# Reshaping a nanobody against O-acetyl-ADP-ribose deacetylase

Our target is O-acetyl-ADP-ribose deacetylase from the Klebsiella/Raoultella group, though the sequence may cover just one domain. The site is a stretch of beta strands, together with the helices and loops beside them. Every structure and binding effect here is computed, and none has been tested experimentally.

Here is the target: MGRSGTAAIARRLKLLADAYKNSLQLAAANSYRSIAFPAISTGVYGYPKQAAAEIAVRTVNAFLTRYNPLERVCFVCFDAETAEIYHRLLQAQ

And here is the starting nanobody: QVQLVESGGGLVQPGGSLRLSCAASGFTFRRKRMSWVRQAPGEGFEWVSSITPDGRTKDGDSAKGRFTTSRDDAKNTLYLQMSNLQPEDTGVYYCATGYRYGRIFLMSSWGQGTQVTVSS

We number each chain sequentially, without an antibody scheme. The nanobody's third binding loop, CDR3, lies along a target strand, where binder Arg103, Phe105 and Met107 pair backbone to backbone with target Val73, Phe75 and Cys77. Between them, binder Ile104 and Leu106 reach toward the helices. Each round is compared with the best design so far, which we call the baseline.

## Round 1: Lys58Glu

We begin in CDR2 with Lys58Glu, which is computed to be neutral. The lysine sits near target Arg72, positive against positive, and glutamate turns that encounter into a salt bridge. Perhaps water already screens these charges enough that pairing them earns little. We keep the starting design.

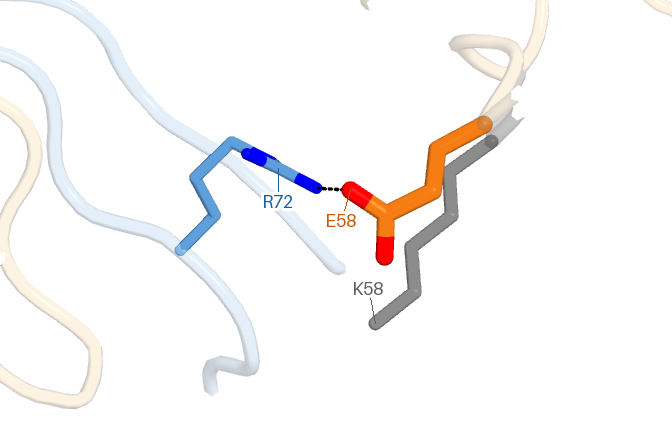
Lys58Glu beside target Arg72, with the old side chain in gray, the new one in orange and the target in blue. These views use one predicted model apiece and draw its polar contacts as dashes; the text counts only contacts that most of the models share.

## Round 2: Ser108Thr

Ser108Thr, in CDR3, is predicted to stabilize the complex and enters the baseline. Serine only grazes target Cys77 and Ala83, whereas threonine rests against Ala83, plausibly because its extra methyl group closes a small gap beside the helix. Binder Lys58 also ceases to sit close to target Arg72, although round 1 suggests that matters little.

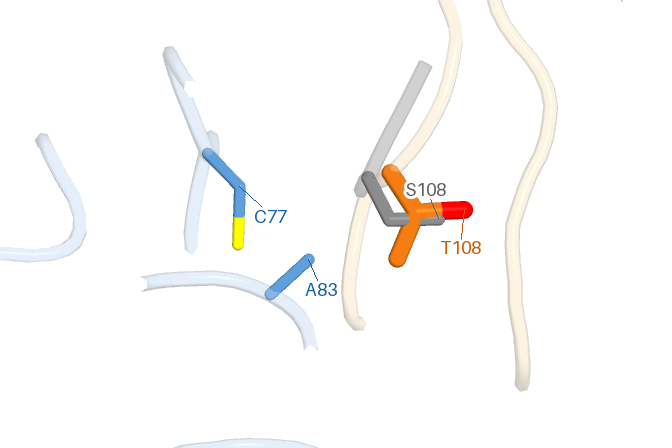
Ser108Thr with target Cys77 and Ala83.

## Round 3: Met107Ile

Next door, Met107Ile is computed to be favorable, and we carry it forward. Both residues make backbone hydrogen bonds to target Phe75 and Cys77. Methionine lies against target Cys74 and Val76, while isoleucine retains only Val76, so the contacts alone don't explain the gain. One possibility is that isoleucine, branched at its beta carbon, favors the extended backbone that strand pairing needs.

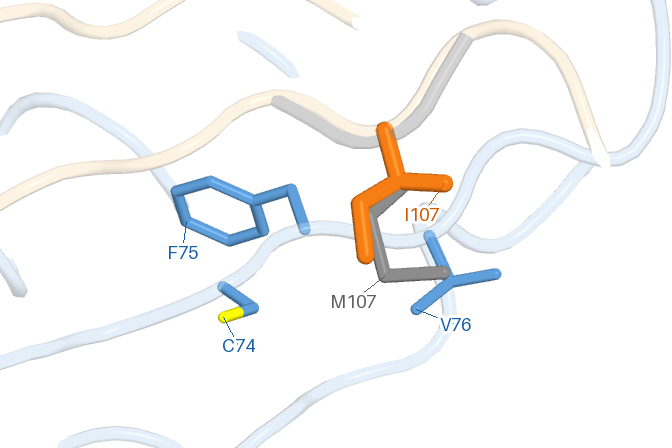
Met107Ile with target Cys74, Phe75 and Val76.

## Round 4: Tyr101Asp + Leu106Lys

Tyr101Asp + Leu106Lys is predicted to destabilize the complex severely. In the baseline, binder Tyr101 hydrogen-bonds to target His87 and leans on Leu90 and Gln91, while binder Leu106 nestles among target Cys77, Tyr86, His87 and Leu90.

The altered nanobody cannot be placed reliably, so we have no new contacts to read. A likely problem is the cost of stripping water from a charge to fit it against this largely nonpolar patch. We can't divide the blame between the swaps, and we keep neither.

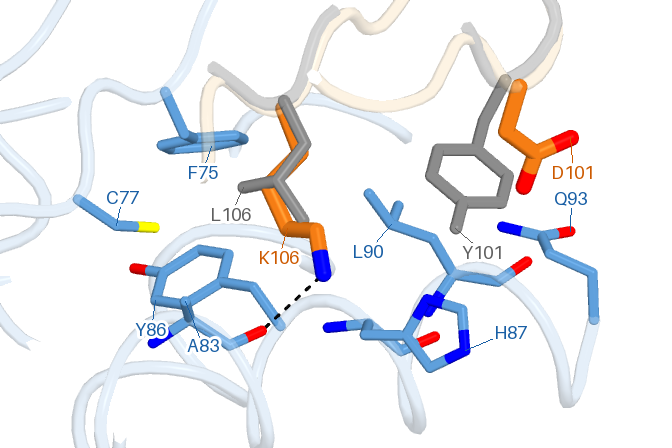
Tyr101Asp + Leu106Lys with target residues including Cys77, Tyr86, His87 and Leu90.

## Round 5: Phe105Tyr

With Phe105Tyr, predicted stability is essentially unchanged. Either ring lies against target Arg72 and Cys74, and the backbone stays paired with target Val73 and Phe75. The added hydroxyl finds no new partner, so it seems to have little to offer. The baseline stands.

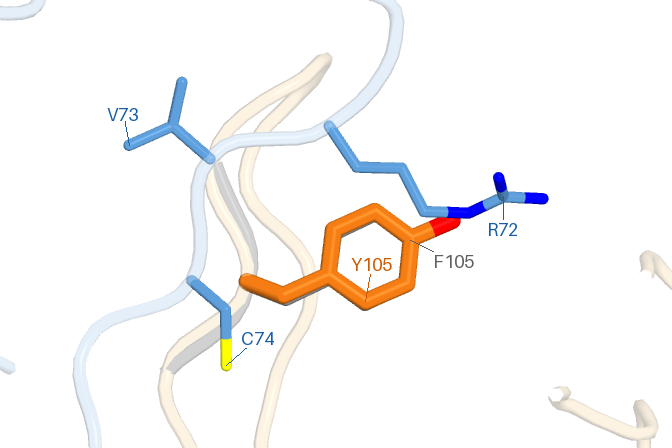
Phe105Tyr with target Arg72, Val73 and Cys74.

## Round 6: Tyr101Phe + Phe105Leu

Together, Tyr101Phe + Phe105Leu are computed to be favorable, and both join the baseline. Binder Phe101 gives up the hydrogen bond to target His87 but presses against His87, Leu90 and Gln91. Binder Leu105 preserves the backbone pairing and the contacts with target Arg72 and Cys74.

Elsewhere, binder Trp47 now reaches target Cys74. Binder Ser50 loses a hydrogen bond to target Arg72, and binder Arg100 brings its positive charge near that same arginine. The smaller leucine may let the surfaces settle together, but we cannot credit either swap alone.

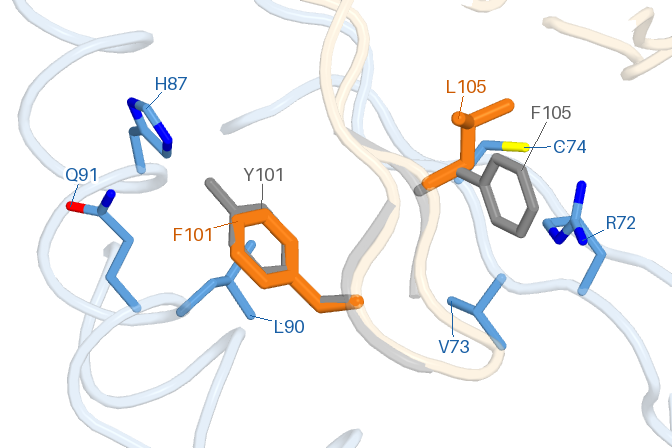
Tyr101Phe + Phe105Leu with target Arg72, Val73, Cys74, His87, Leu90 and Gln91.

## Round 7: Phe101Leu + Ile107Pro

The pair Phe101Leu + Ile107Pro is computed to be unfavorable, so we set it aside. Binder Leu101 still meets target Leu90 and Gln91 but loses His87. Binder Pro107 touches target Cys74 instead of Val76, and the backbone bonds to target Phe75 and Cys77 disappear. Binder Trp47 also leaves target Cys74, while binder Arg100 and Gly102 pick up contacts with target Arg72.

Proline has no amide hydrogen to donate and restricts the backbone. Broken strand pairing is therefore our leading suspect, though the proline is never tested alone.

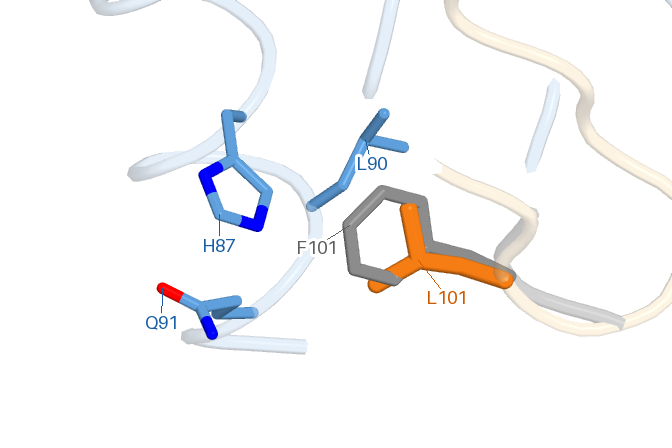
The Phe101Leu swap with target His87, Leu90 and Gln91.

## Round 8: Ile104Phe + Leu105Phe

Ile104Phe + Leu105Phe is predicted to destabilize the complex, and the baseline holds. Binder Ile104 sits among target Val60, Leu64, Phe75 and Leu90, and phenylalanine extends that reach to Asn61 and Val73. Binder Phe105 keeps its backbone bonds and target Cys74 but no longer lies against target Arg72, which now has binder Arg33 and Lys58 nearby.

Notice that a wider reach need not make a better design. The loss may come from undoing part of round 6, or from accommodating both rings at once.

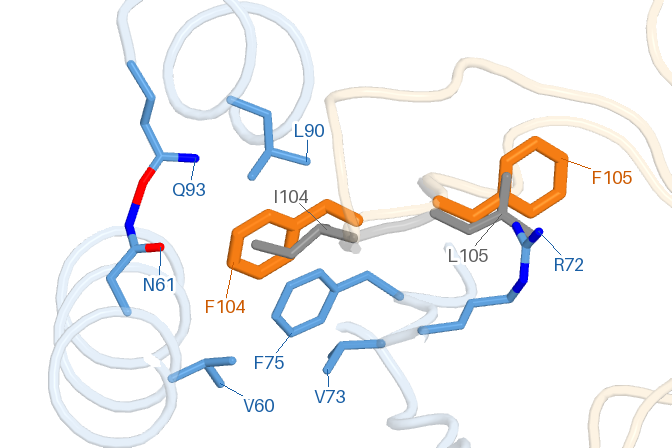
Ile104Phe + Leu105Phe with target residues including Val60, Asn61, Arg72, Phe75 and Leu90.

## Round 9: Ile104Tyr

For Ile104Tyr, the computed effect is neutral. Tyrosine keeps isoleucine's neighbors, adds target Asn61 and Val73, and hydrogen-bonds to both the side chain and backbone of Asn61. Binder Arg103 also gains a backbone hydrogen bond to target Arg72. Apparently there is room for a ring here, but the cost of burying a hydroxyl may cancel the new bonds. Isoleucine stays.

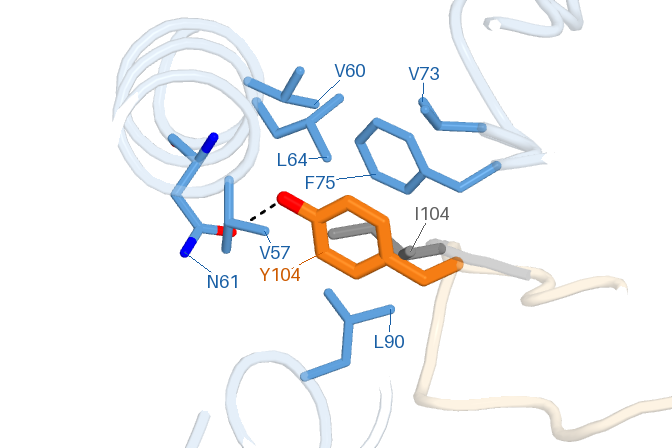
Ile104Tyr with target residues including Val60, Asn61, Leu64, Val73 and Phe75.

## Round 10: Ser50Trp

Back in CDR2, Ser50Trp is computed to be unfavorable. Serine scarcely reaches target Arg72, whereas tryptophan lies against it. Binder Gly102 gains a backbone hydrogen bond to that arginine, but binder Leu105 loses its contact with it. The bulky ring may be disturbing an arrangement that already fits, and we retain serine.

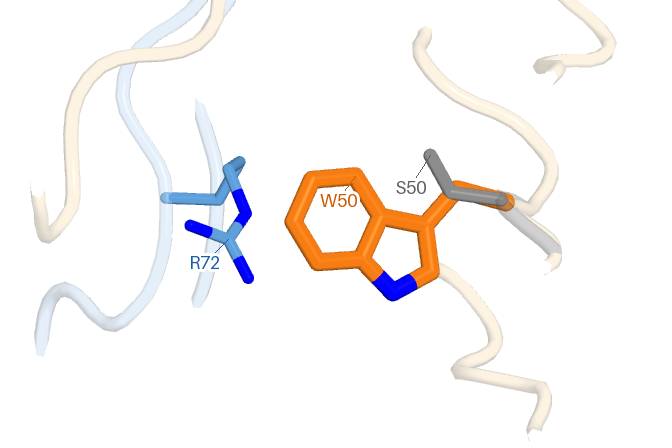
Ser50Trp with target Arg72.

## Round 11: Asp59Trp

Asp59Trp leaves predicted stability about where it is. In this baseline the aspartate only brushes target Arg33, and tryptophan finds no lasting contact, so its large surface seems to go unused. Binder Asp61 gains contact with target Tyr32 and a hydrogen bond to the backbone of target Ser34, without evident benefit. We don't adopt the swap.

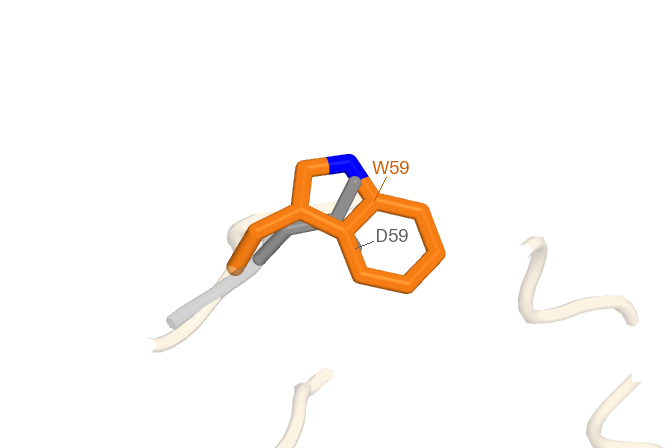
Asp59Trp, with no target residue close enough to draw.

## Round 12: Pro53Thr

The swap Pro53Thr is computed to make little difference. Neither residue holds a contact with the target, which probably explains why this CDR2 position tolerates the change. Binder Arg33 comes near target Arg72 at no apparent cost, and the baseline is unchanged.

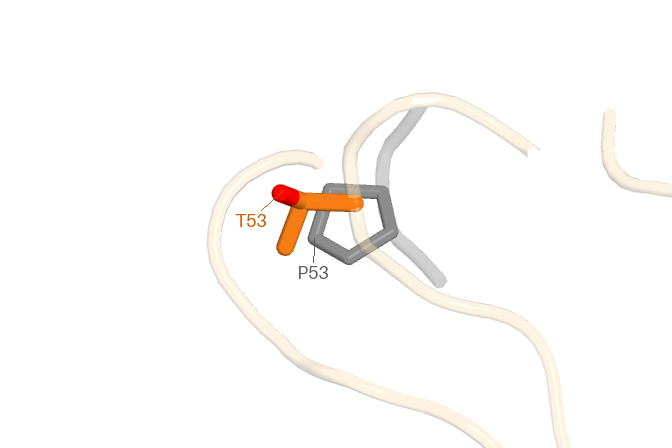
Pro53Thr, with no target residue within drawing range.

## Round 13: Thr108Val

Thr108Val is predicted neither to stabilize nor to destabilize the complex. Valine has nearly threonine's shape, with a methyl replacing the hydroxyl, and it rests on target Ala83 too. Taken with round 2, this suggests that the small branched shape matters more than the hydroxyl. We continue with threonine.

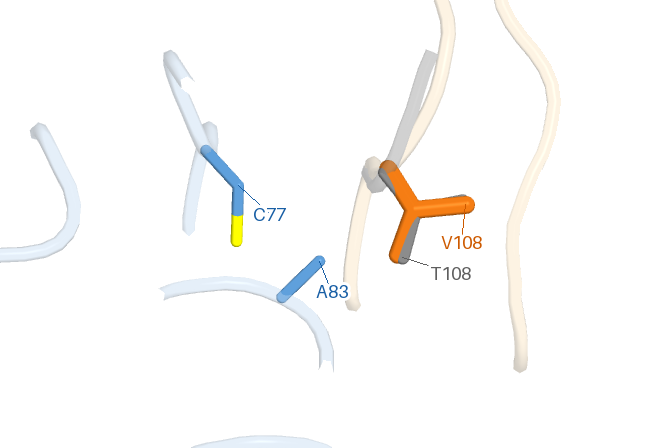
Thr108Val with target Cys77 and Ala83.

## Round 14: Phe101Trp

Phe101Trp comes out computationally neutral. Tryptophan covers target His87, Leu90 and Gln91, as phenylalanine does, and adds a hydrogen bond to Gln91. That bond may simply replace one the glutamine would make with water. Phenylalanine remains in the baseline.

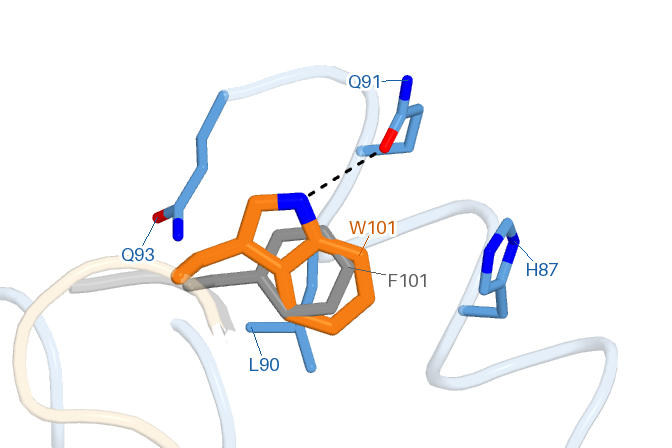
Phe101Trp with target His87, Leu90, Gln91 and Gln93.

## Round 15: Tyr99Leu

Earlier in CDR3, Tyr99Leu has no clear effect on predicted stability. Tyrosine leans against target His87, and so does leucine. We can infer that this contact needs neither an aromatic ring nor a hydroxyl, but with nothing gained, tyrosine stays.

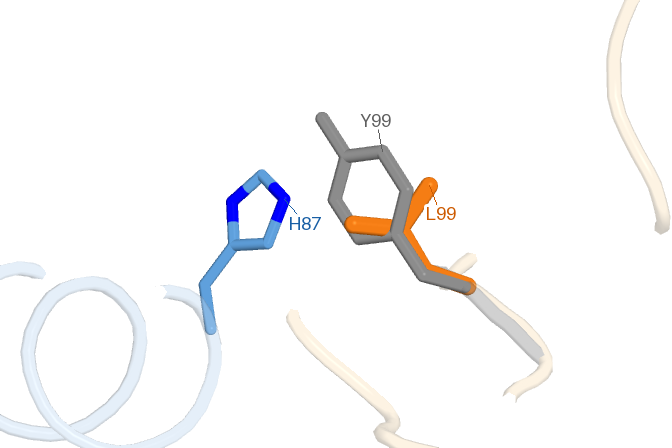
Tyr99Leu with target His87.

## Round 16: Lys58Asp

Lys58Asp is computed to be neutral and isn't carried forward. Here lysine makes only glancing contact with target Arg72, while aspartate forms a salt bridge to it. Binder Gly102 and Arg103 add backbone hydrogen bonds to that arginine, and binder Arg33 brings a like charge close. As with glutamate in round 1, an attractive-looking charge pair yields no net gain, perhaps because water competes well for both partners.

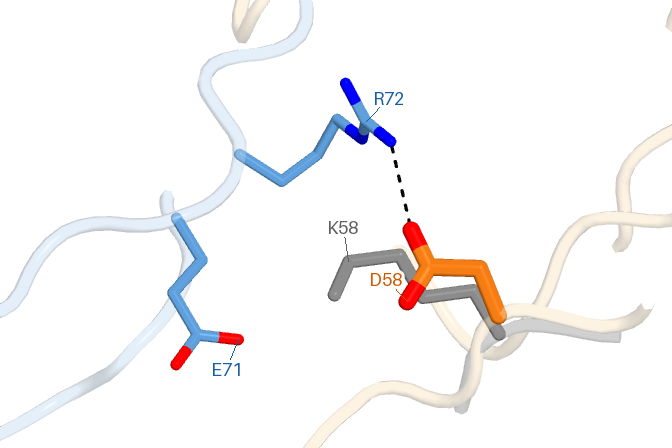
Lys58Asp with target Glu71 and Arg72.

## Round 17: Phe101Thr

With Phe101Thr, the complex is predicted to be about as stable as before. The ring's contacts with target His87, Leu90 and Gln91 shrink to a light touch on Leu90, and binder Arg33 approaches target Arg72. These contacts don't explain the tolerance, but the result suggests that the ring contributes less than it appears to. The baseline keeps Phe101.

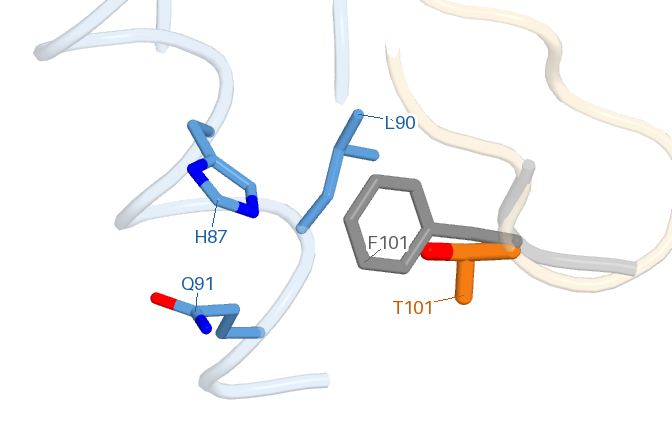
Phe101Thr with target His87, Leu90 and Gln91.

## Round 18: Phe101Tyr + Leu105Asn

Phe101Tyr + Leu105Asn is computed to be unfavorable, and neither swap is kept. Tyrosine restores the hydrogen bond to target His87 and still meets Leu90 and Gln91. Asparagine retains leucine's backbone pairing and its contacts with target Arg72 and Cys74. Binder Arg33 moves near target Arg72, and binder Gly102 gains a backbone bond to it.

Since binder position 101 accepts both tryptophan and threonine, we might suspect the polar asparagine, which has no side-chain hydrogen bond to the target to repay lost water. The paired swaps leave that unproven.

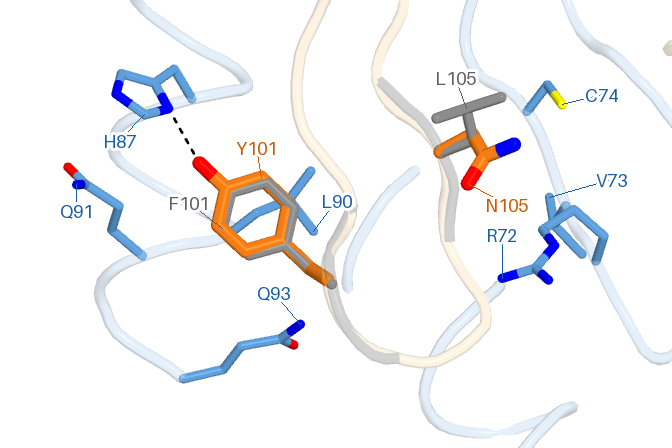
Phe101Tyr + Leu105Asn with target residues including Arg72, Cys74, His87, Leu90 and Gln91.

## Round 19: Asp59Ala

The predicted effect of Asp59Ala is negligible, so the baseline stands. Alanine gives up aspartate's faint contact with target Arg33, while the binder's own Arg33 comes near target Arg72. With both a small and a large replacement tolerated, the side chain at binder position 59 appears to contribute little.

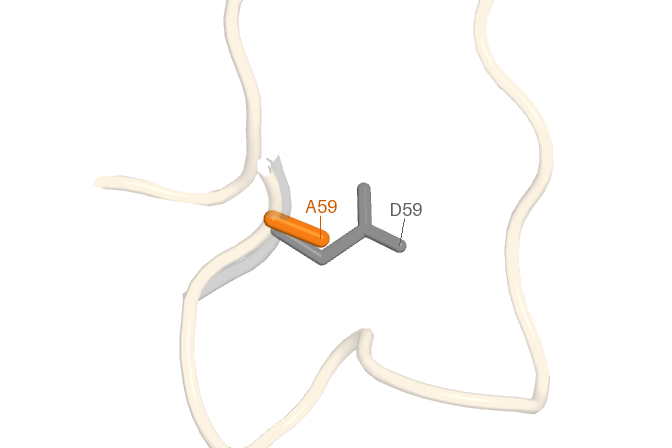
Asp59Ala, with no target residue near enough to show.

## What this target wants

Our best design carries Tyr101Phe + Phe105Leu + Met107Ile + Ser108Thr, all in CDR3. It is computed to be far more favorable than the start, and its interface is modeled with confidence.

Here is its sequence: QVQLVESGGGLVQPGGSLRLSCAASGFTFRRKRMSWVRQAPGEGFEWVSSITPDGRTKDGDSAKGRFTTSRDDAKNTLYLQMSNLQPEDTGVYYCATGYRFGRILLITSWGQGTQVTVSS

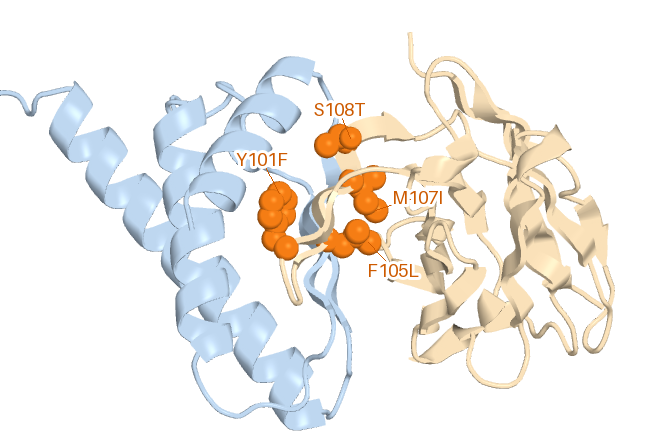
The whole final complex, with the target in pale blue, the binder in pale orange and the side chains that differ from the start as orange spheres.

So what do the predictions favor? First comes a CDR3 that behaves as an extra strand, with binder positions 103, 105 and 107 paired to target Val73, Phe75 and Cys77. Isoleucine is preferred to methionine at 107. Leucine is the best-supported choice at 105, though that evidence comes from paired swaps.

On the helical side, the favored designs keep largely nonpolar side chains: isoleucine or tyrosine at binder position 104, and leucine at 106. Position 108 suits a small branched residue, threonine or valine, against target Ala83. Binder positions 99 and 101 are more forgiving. The framework contributes too, with binder Phe45 and Trp110 on target Val76 and Phe78, binder Trp47 on target Ser34, Arg72 and Cys74, and binder Asp61 bridging to target Arg33, although no round varies these positions.

The predictions argue against bulk at binder position 50 and, from paired swaps, against proline at 107, asparagine at 105, and charges at 101 and 106 together. New salt bridges to target Arg72 and extra side-chain hydrogen bonds earn little. What they favor most is unbroken backbone pairing, flanked by compact, mostly nonpolar side chains.